Engineer: The target is an AlpA family phage regulatory protein from Alteromonas: MTHIPHLKILRKSEVAETLGISLSGVREKTVHGLLPPFISLGPKKIGYLSHEIQAVISALSVGQGDEEIRKLISELVGKRKQYSEAITQSLFRPVGAEL

The starting nanobody is: QVQLQESGGGLVQAGDSLRLSCAASGRTSDIAIMGWFRQAPGKEREFVAGIYRGISVTHYADFVKGRFTISRDNVKNTVYLQMNSLKPEDTAVYYCAASDDGVDSWSAEWFDYWGQGTQVTVSS

Structure prediction before any mutation:
């Protein structure tokens, strides 16, 4: 059974607030692979995926270091296409045919 | 700011391999992603391959189909494109590009820094 995360987009300011760091801190962590790469929402508009931010917070809460966080983020990013396809397929299936 | 210098282009036969290099200099600590684009005569510039600085994720255009491999050396601030099984349709100017933004978008609009390009010509 494939777990599909609830997709919610956070703005950069919401991520900064959630992590208790500055906007420049969010940018710095993103550049160095300590936060997930943001997604484009249009011309010069960006957002972060909430479940990916939650995963990073969870890793931090148990004392994981930078390399462990980079590995986690690599896995999260690598699954983005898979999750997108699974959600789209679920939306176009008739109710009760899902098995 | 950031300067990008490509090398390794040339004229080869179909089926041959080439390795392109792109050395970044200047304020390289802010580079979040690097990639390769190409432009054939009469066509628009198109994405080929991209890589993040901080995580081990790579992206490839569909036409690559495992023939090209992008890699990086963060100590040298250099990105490589290993191109195998070259075809005449791979003939293009190949551009190295870089962005200060850690974005999951590989369209040219997100890239702030560009090299001058290196010609790759594949004869049949």
């Amino acid at each position: 059974m494939t777990h599909i995360p609830h997709l919610k987009i956070l703005r950069k300011s919401e991520v900064a607030e959630t992590l208790g760091i500055s906007l420049s801190g969010v940018r710095e962590k993103t550049v160095h692979g300590l936060l997930p790469p943001f997604i484009s929402l249009g011309p010069k508009k960006i957002g972060y995926l909430s479940h990916e931010i939650q995963a990073v917070i969870s890793a931090l809460s148990v004392g994981q270091g930078d390399e462990e966080i980079r590995k986690l983020i690599s896995e999260l990013v690598g699954k983005r296409k898979q999750y997108s396809e699974a959600i789209t397929q679920s939306l176009f299936r008739p109710v009760g045919a899902e098995l | 700011q950031v300067q990008l210098q490509e090398s390794g282009g040339g004229l080869v036969q179909a089926g041959d391999s080439l390795r392109l290099s792109c050395a970044a200099s200047g304020r390289t600590s802010d580079i979040a992603i690097m990639g390769w684009f190409r432009q054939a005569p009469g066509k628009e510039r198109e994405f080929v391959a991209g890589i993040y600085r901080g995580i081990s994720v790579t992206h490839y255009a569909d036409f690559v189909k495992g023939r090209f491999t992008i890699s990086r050396d963060n100590v040298k601030n250099t990105v490589y494109l290993q191109m195998n099984s070259l075809k005449p349709e791979d003939t293009a100017v190949y551009y190295c590009a870089a962005s200060d933004d850690g974005v999951d978008s590989w369209s040219a609009e997100w890239f702030d820094y560009w090299g001058q390009g290196t010609q790759v010509t594949v004869s049949s």

Analyst: Every structure and binding outcome here is computed, not measured.

Engineer: Numbering each chain sequentially, what does D100L in the nanobody's CDR3 do?

Analyst: It is predicted to impair binding severely. Asp100 has a backbone-mediated hydrogen bond with the target's Arg27, whereas the leucine variant cannot be placed reliably. Losing a negative charge beside that arginine may be the cost.

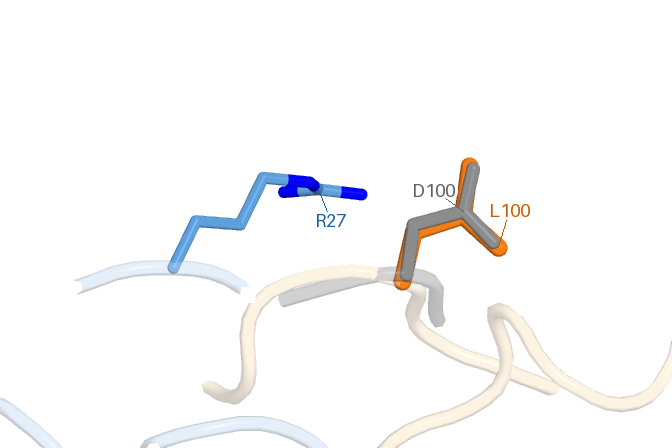
D100L is overlaid on the parent's pose near Arg27, with the old side chain gray, the new one orange and the target blue. Each close-up shows one of several predicted models, with close polar atoms joined by dashes; the discussion ignores those that don't recur across predictions.

Engineer: What about D100S together with Y52G in CDR2?

Analyst: Predicted affinity is far lower. The variant gives up both the aspartate and the ring that rests against the target's Pro37, and no dependable binding mode emerges. Either loss could be responsible.

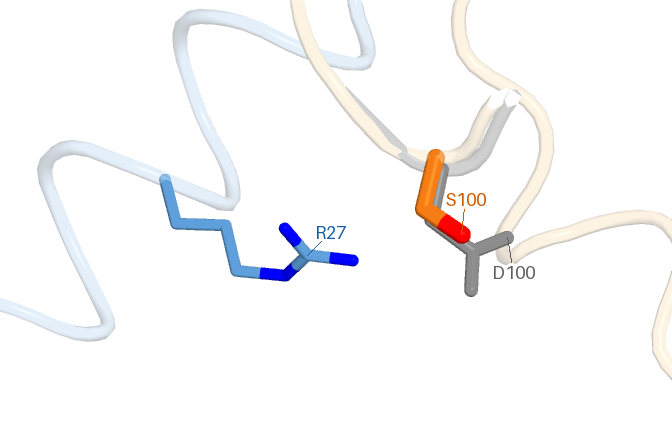
D100S is superimposed on the parent's pose beside the target's Arg27.

Engineer: And R53E with G54L, both in CDR2?

Analyst: The predicted effect is strongly negative. Both original residues graze the target's Val31 and His32, and Gly54 also approaches its Gly33 and Arg70. The new contacts are uncertain, so charge reversal and added bulk both remain possible causes.

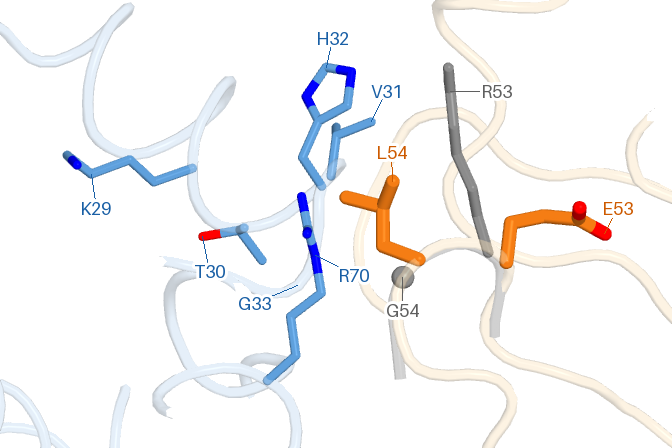
R53E and G54L are overlaid on the parent's pose near target residues Val31, His32, Gly33 and Arg70.

Engineer: How does S105T in CDR3 fare?

Analyst: It is predicted to diminish binding sharply. Ser105 only brushes the target's Ser40, yet one extra methyl group leaves no trustworthy model of the complex. So faint a contact does not explain the drop.

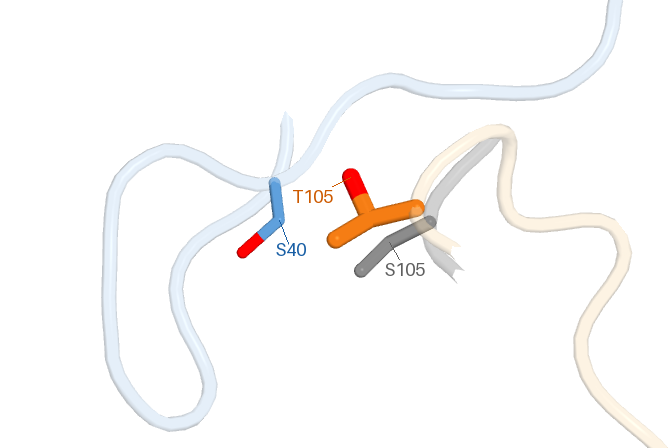
S105T is shown beside the target's Ser40.

Engineer: Suppose I31T in CDR1 is paired with I55L in CDR2.

Analyst: That is predicted to destabilize the complex greatly. Ile31 hardly reaches the target's Val31, but Ile55 nestles among its Gly33, Pro37, Arg70, Ile73 and Val77. The variant's placement is unresolved. Leucine's different branching may fit poorly, though the threonine could also be responsible.

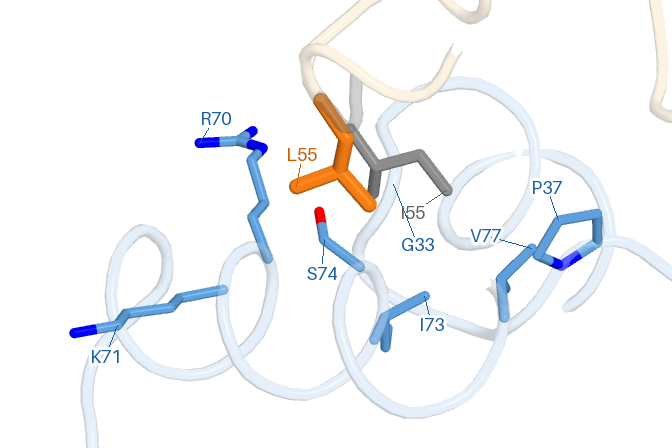
I55L is superimposed on the parent's pose among target residues Gly33, Pro37, Arg70, Ile73 and Val77.

Engineer: What happens with G102F in CDR3?

Analyst: Predicted affinity is much lower. Gly102 forms a main-chain hydrogen bond with the backbone of the target's Phe38, and with phenylalanine there is no convincing docked arrangement. A large ring plausibly obstructs that close approach.

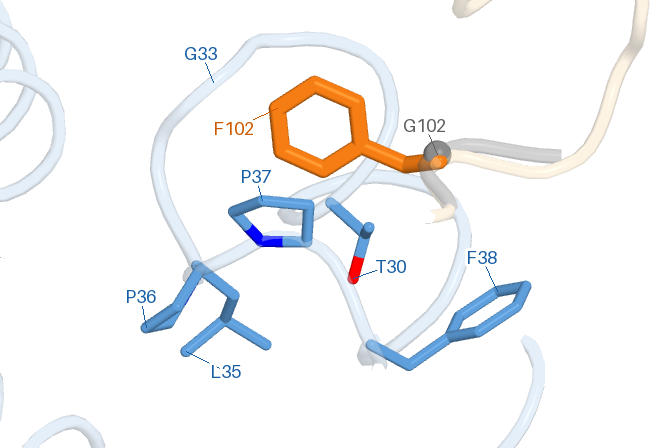
G102F appears with target residues Thr30, Pro37 and Phe38.

Engineer: And leucine at position 105, S105L?

Analyst: The predicted effect is heavily negative. The glancing contact with the target's Ser40 gives way to an uncertain pose. Threonine and leucine are both larger and less polar than serine, so this loop position may need a small, polar residue.

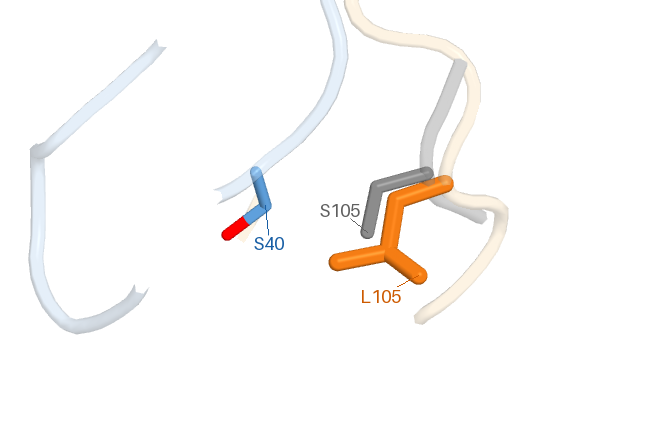
S105L is drawn next to the target's Ser40.

Engineer: What does G54N do in CDR2?

Analyst: It is predicted to improve binding, and this variant becomes the parent sequence. Where glycine skimmed the surface, Asn54 hydrogen-bonds to the backbone of the target's Val31 and lies against its His32. The amide's new interactions seem to outweigh Ile55 losing touch with the target's Val77.

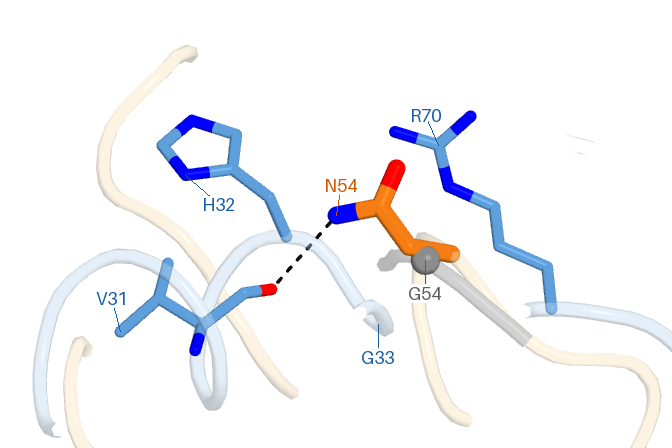
G54N is shown with target residues Val31, His32, Gly33 and Arg70.

Engineer: On that parent, how does V103I in CDR3 do?

Analyst: Predicted affinity is lower, so valine stays. Val103 leans on the target's Phe38, and isoleucine keeps that contact while also reaching Ser40. The contacts do not account for the loss, but they show that touching more surface need not help.

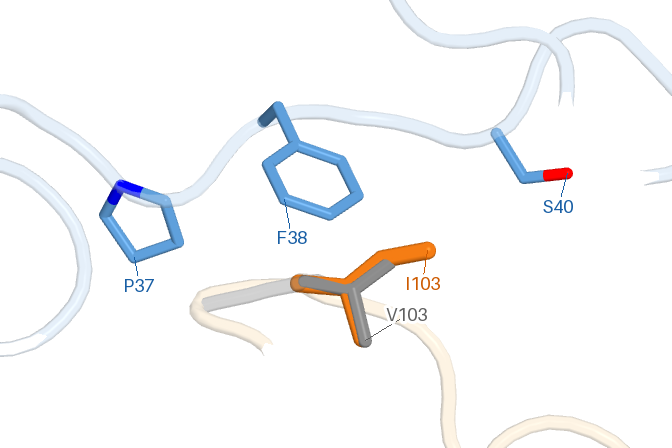
V103I appears beside target residues Pro37, Phe38 and Ser40.

Engineer: What about its neighbor, D104Y?

Analyst: This mutation is predicted to boost binding and joins the parent sequence. Tyrosine keeps the backbone hydrogen bond to the target's Phe38, but trades aspartate's salt bridge and packing with Arg80 for contact with Val77. Covering that hydrophobic helix residue may be the benefit.

Elsewhere, the binder's Ser29 gains a backbone hydrogen bond with the target's His32. Its Ile55 and Val57 lose contact with the target's Ser74, and its Asp101 loses a salt bridge to Arg27.

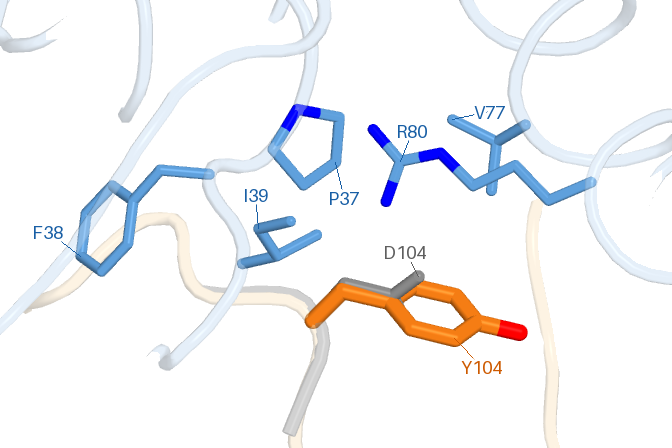
D104Y is drawn with target residues Phe38, Val77 and Arg80.

Engineer: How does S56D in CDR2 compare?

Analyst: It is predicted to impair binding greatly. Either residue makes a backbone hydrogen bond with the target's Ser74. Val57 and Asp101 regain their lost contacts, while Ser29 loses its hydrogen bond and the binder's Trp110 leaves the target's Ser40. A charge with no partner may be costly here, but the contacts do not settle it.

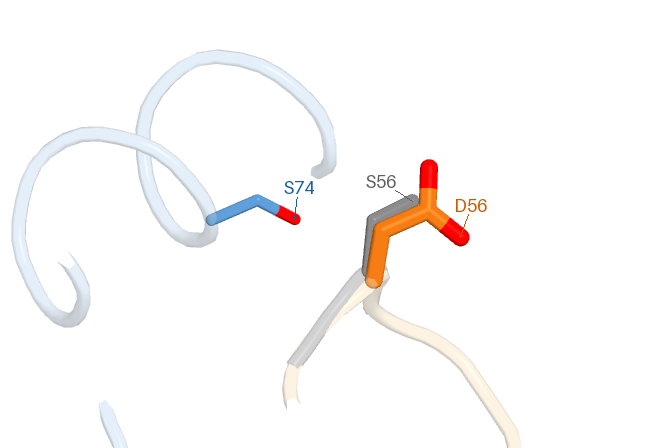
S56D is shown beside the target's Ser74.

Engineer: And asparagine at position 102, G102N?

Analyst: The predicted effect is negative. Asn102 sits against the target's Pro37 and Phe38 but lacks glycine's backbone hydrogen bond. In the binder, Asp101 recovers its salt bridge and Ser29 loses its bond. Taken with G102F, this suggests that a side chain here disrupts the pairing of the backbones.

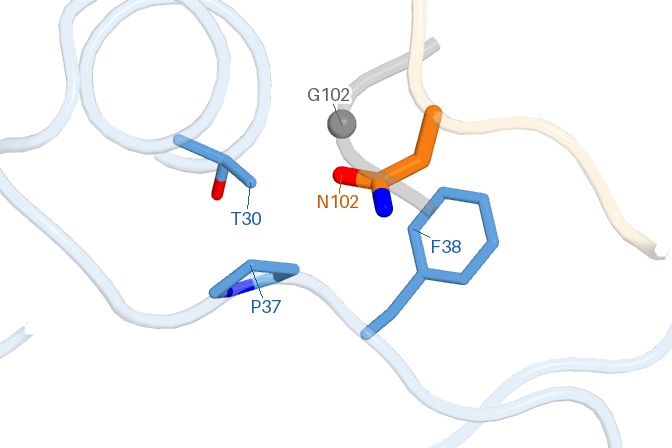
G102N appears with target residues Thr30, Pro37 and Phe38.

Engineer: What comes of I33Q and M34S together in CDR1?

Analyst: They are predicted to stabilize the complex greatly, and both enter the parent sequence. Neither position touches the target consistently, before or after. However, Ile55 regains the target's Ser74, and Tyr104 now also rests against its Arg80. These polar replacements may reposition the loops indirectly, but neither can be credited alone.

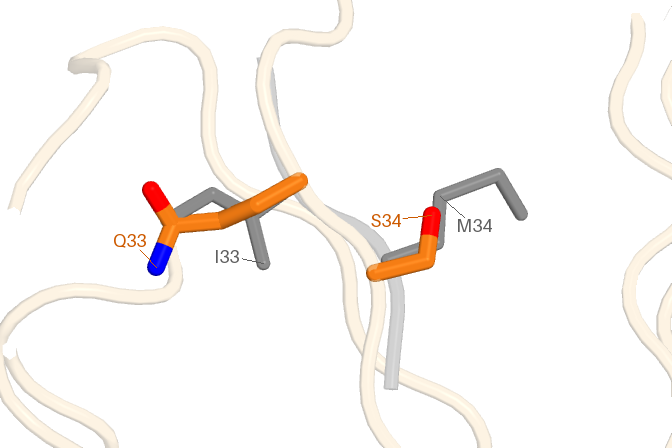
I33Q and M34S are shown with no target residue close enough to draw.

Engineer: Staying in CDR1, what about S29Y?

Analyst: Predicted affinity is essentially unchanged, and the parent sequence keeps serine. In this background Ser29 only skirts the target's Val31 and His32, and tyrosine does likewise. The position appears peripheral enough to tolerate a ring without profiting from it.

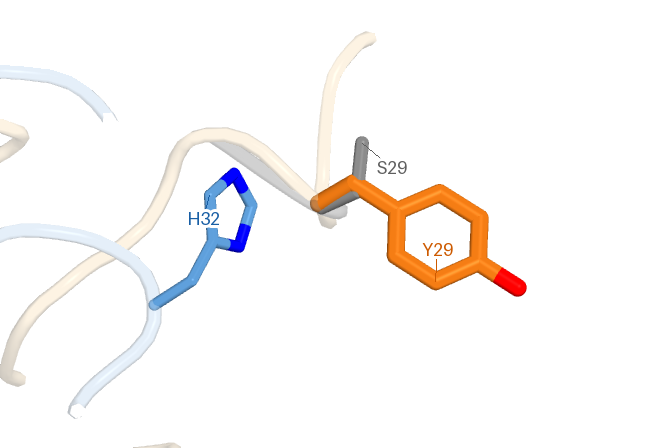
S29Y is drawn near the target's His32.

Engineer: What does I55P do in CDR2?

Analyst: It is predicted to diminish binding drastically. Ile55 fits against the target's Gly33, Pro37, Arg70, Ile73 and Ser74, while the proline variant has no well-defined position on the target. Proline probably fills the site less well and may distort the loop.

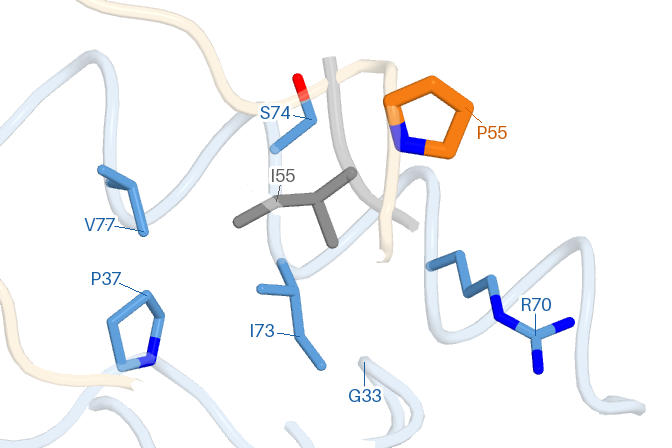
I55P appears among target residues Gly33, Pro37, Arg70, Ile73 and Ser74.

Engineer: And Y52F combined with Y104L?

Analyst: Predicted affinity is far lower. Phe52 still meets the target's Pro37, and Leu104 retains the backbone bond to Phe38 and the contacts with Val77 and Arg80. Ile55 slips off the target's Ser74, which hardly explains so large a drop. The hydroxyl at 52 or the phenol ring at 104 may matter, or both.

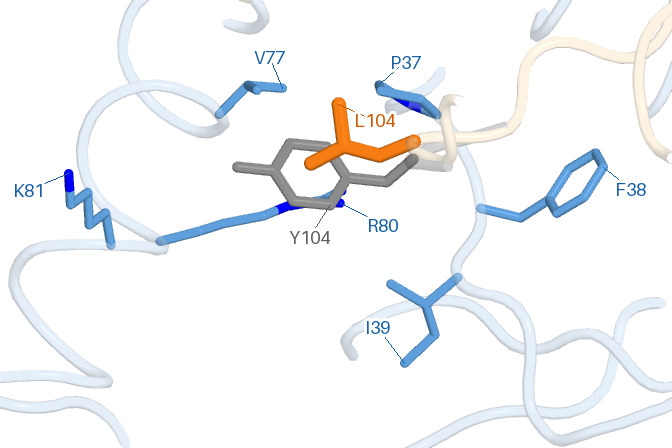
Y104L is shown with target residues Phe38, Val77, Arg80 and Lys81.

Engineer: How about A32N in CDR1 with I55Y?

Analyst: The pair is predicted to destabilize the complex severely. The binder's Ala32 lies against the target's Val31, and Ile55 sits between a target loop and helix. The variant yields no reliable arrangement. Both replacements are bulkier, so crowding at either site is plausible.

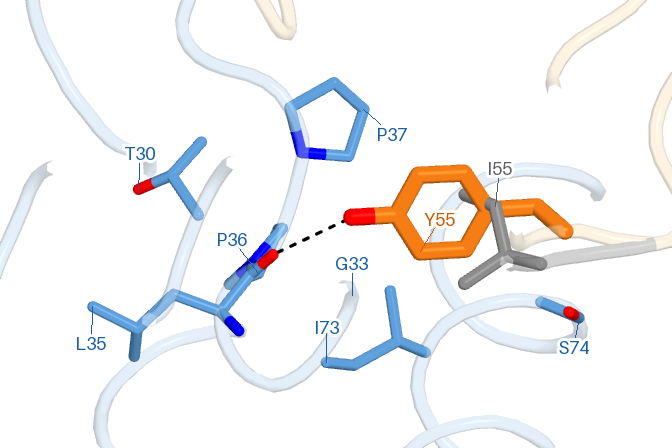
I55Y is drawn with target residues Gly33, Pro37, Ile73 and Ser74.

Engineer: What is the effect of Y104H alone?

Analyst: It is predicted to impair binding. Histidine preserves the backbone bond to the target's Phe38 and the contact with Arg80, but no longer reaches Val77. Aspartate also lacked that contact, which suggests that tyrosine's larger, more hydrophobic ring suits this helix surface.

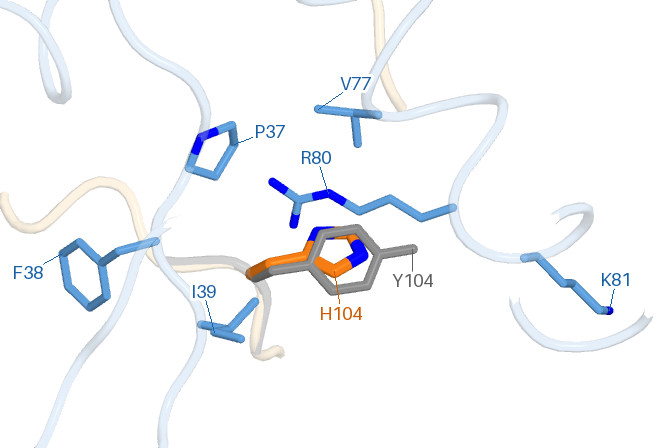
Y104H appears beside target residues Phe38, Val77 and Arg80.

Engineer: Which design comes out best overall?

Analyst: The one carrying I33Q, M34S, G54N and D104Y, with a confidently modelled interface and far higher predicted affinity than the starting nanobody. Its sequence is: QVQLQESGGGLVQAGDSLRLSCAASGRTSDIAQSGWFRQAPGKEREFVAGIYRNISVTHYADFVKGRFTISRDNVKNTVYLQMNSLKPEDTAVYYCAASDDGVYSWSAEWFDYWGQGTQVTVSS

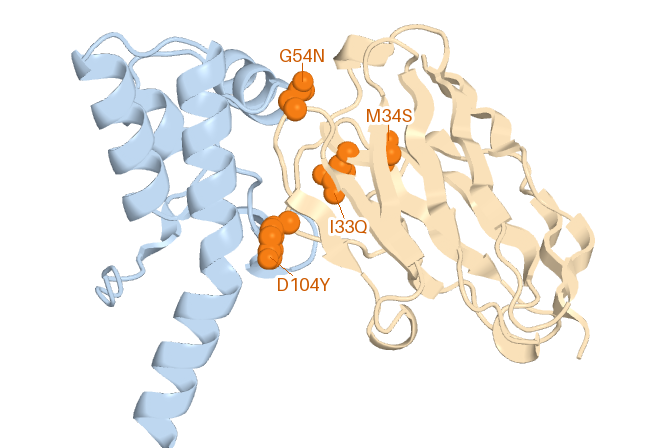
The whole final complex shows the target in pale blue and the binder in pale orange, with side chains that differ from the start as orange spheres.

Engineer: So what does this target want from a binder?

Analyst: The predictions favor a CDR3 that pairs with the backbone of the target's Phe38 through Gly102 and Tyr104, with Asp101, Val103 and Trp110 gathered around the same residue. They favor tyrosine at 104 to span the target's Val77 and Arg80, and aspartate at 100, which forms a salt bridge with the target's Arg27 in the final model.

In CDR2, they favor an amide at 54 for the backbone of the target's Val31, and hydrophobic isoleucine at 55 between the target's Pro37 loop and Ile73 helix, with Tyr52 alongside. In CDR1, the preferred design keeps the small Ala32 and adds Gln33 and Ser34 as a pair.

They argue against replacing Gly102, enlarging Val103 or Ser105, and putting aspartate at 56, proline at 55 or leucine at 100.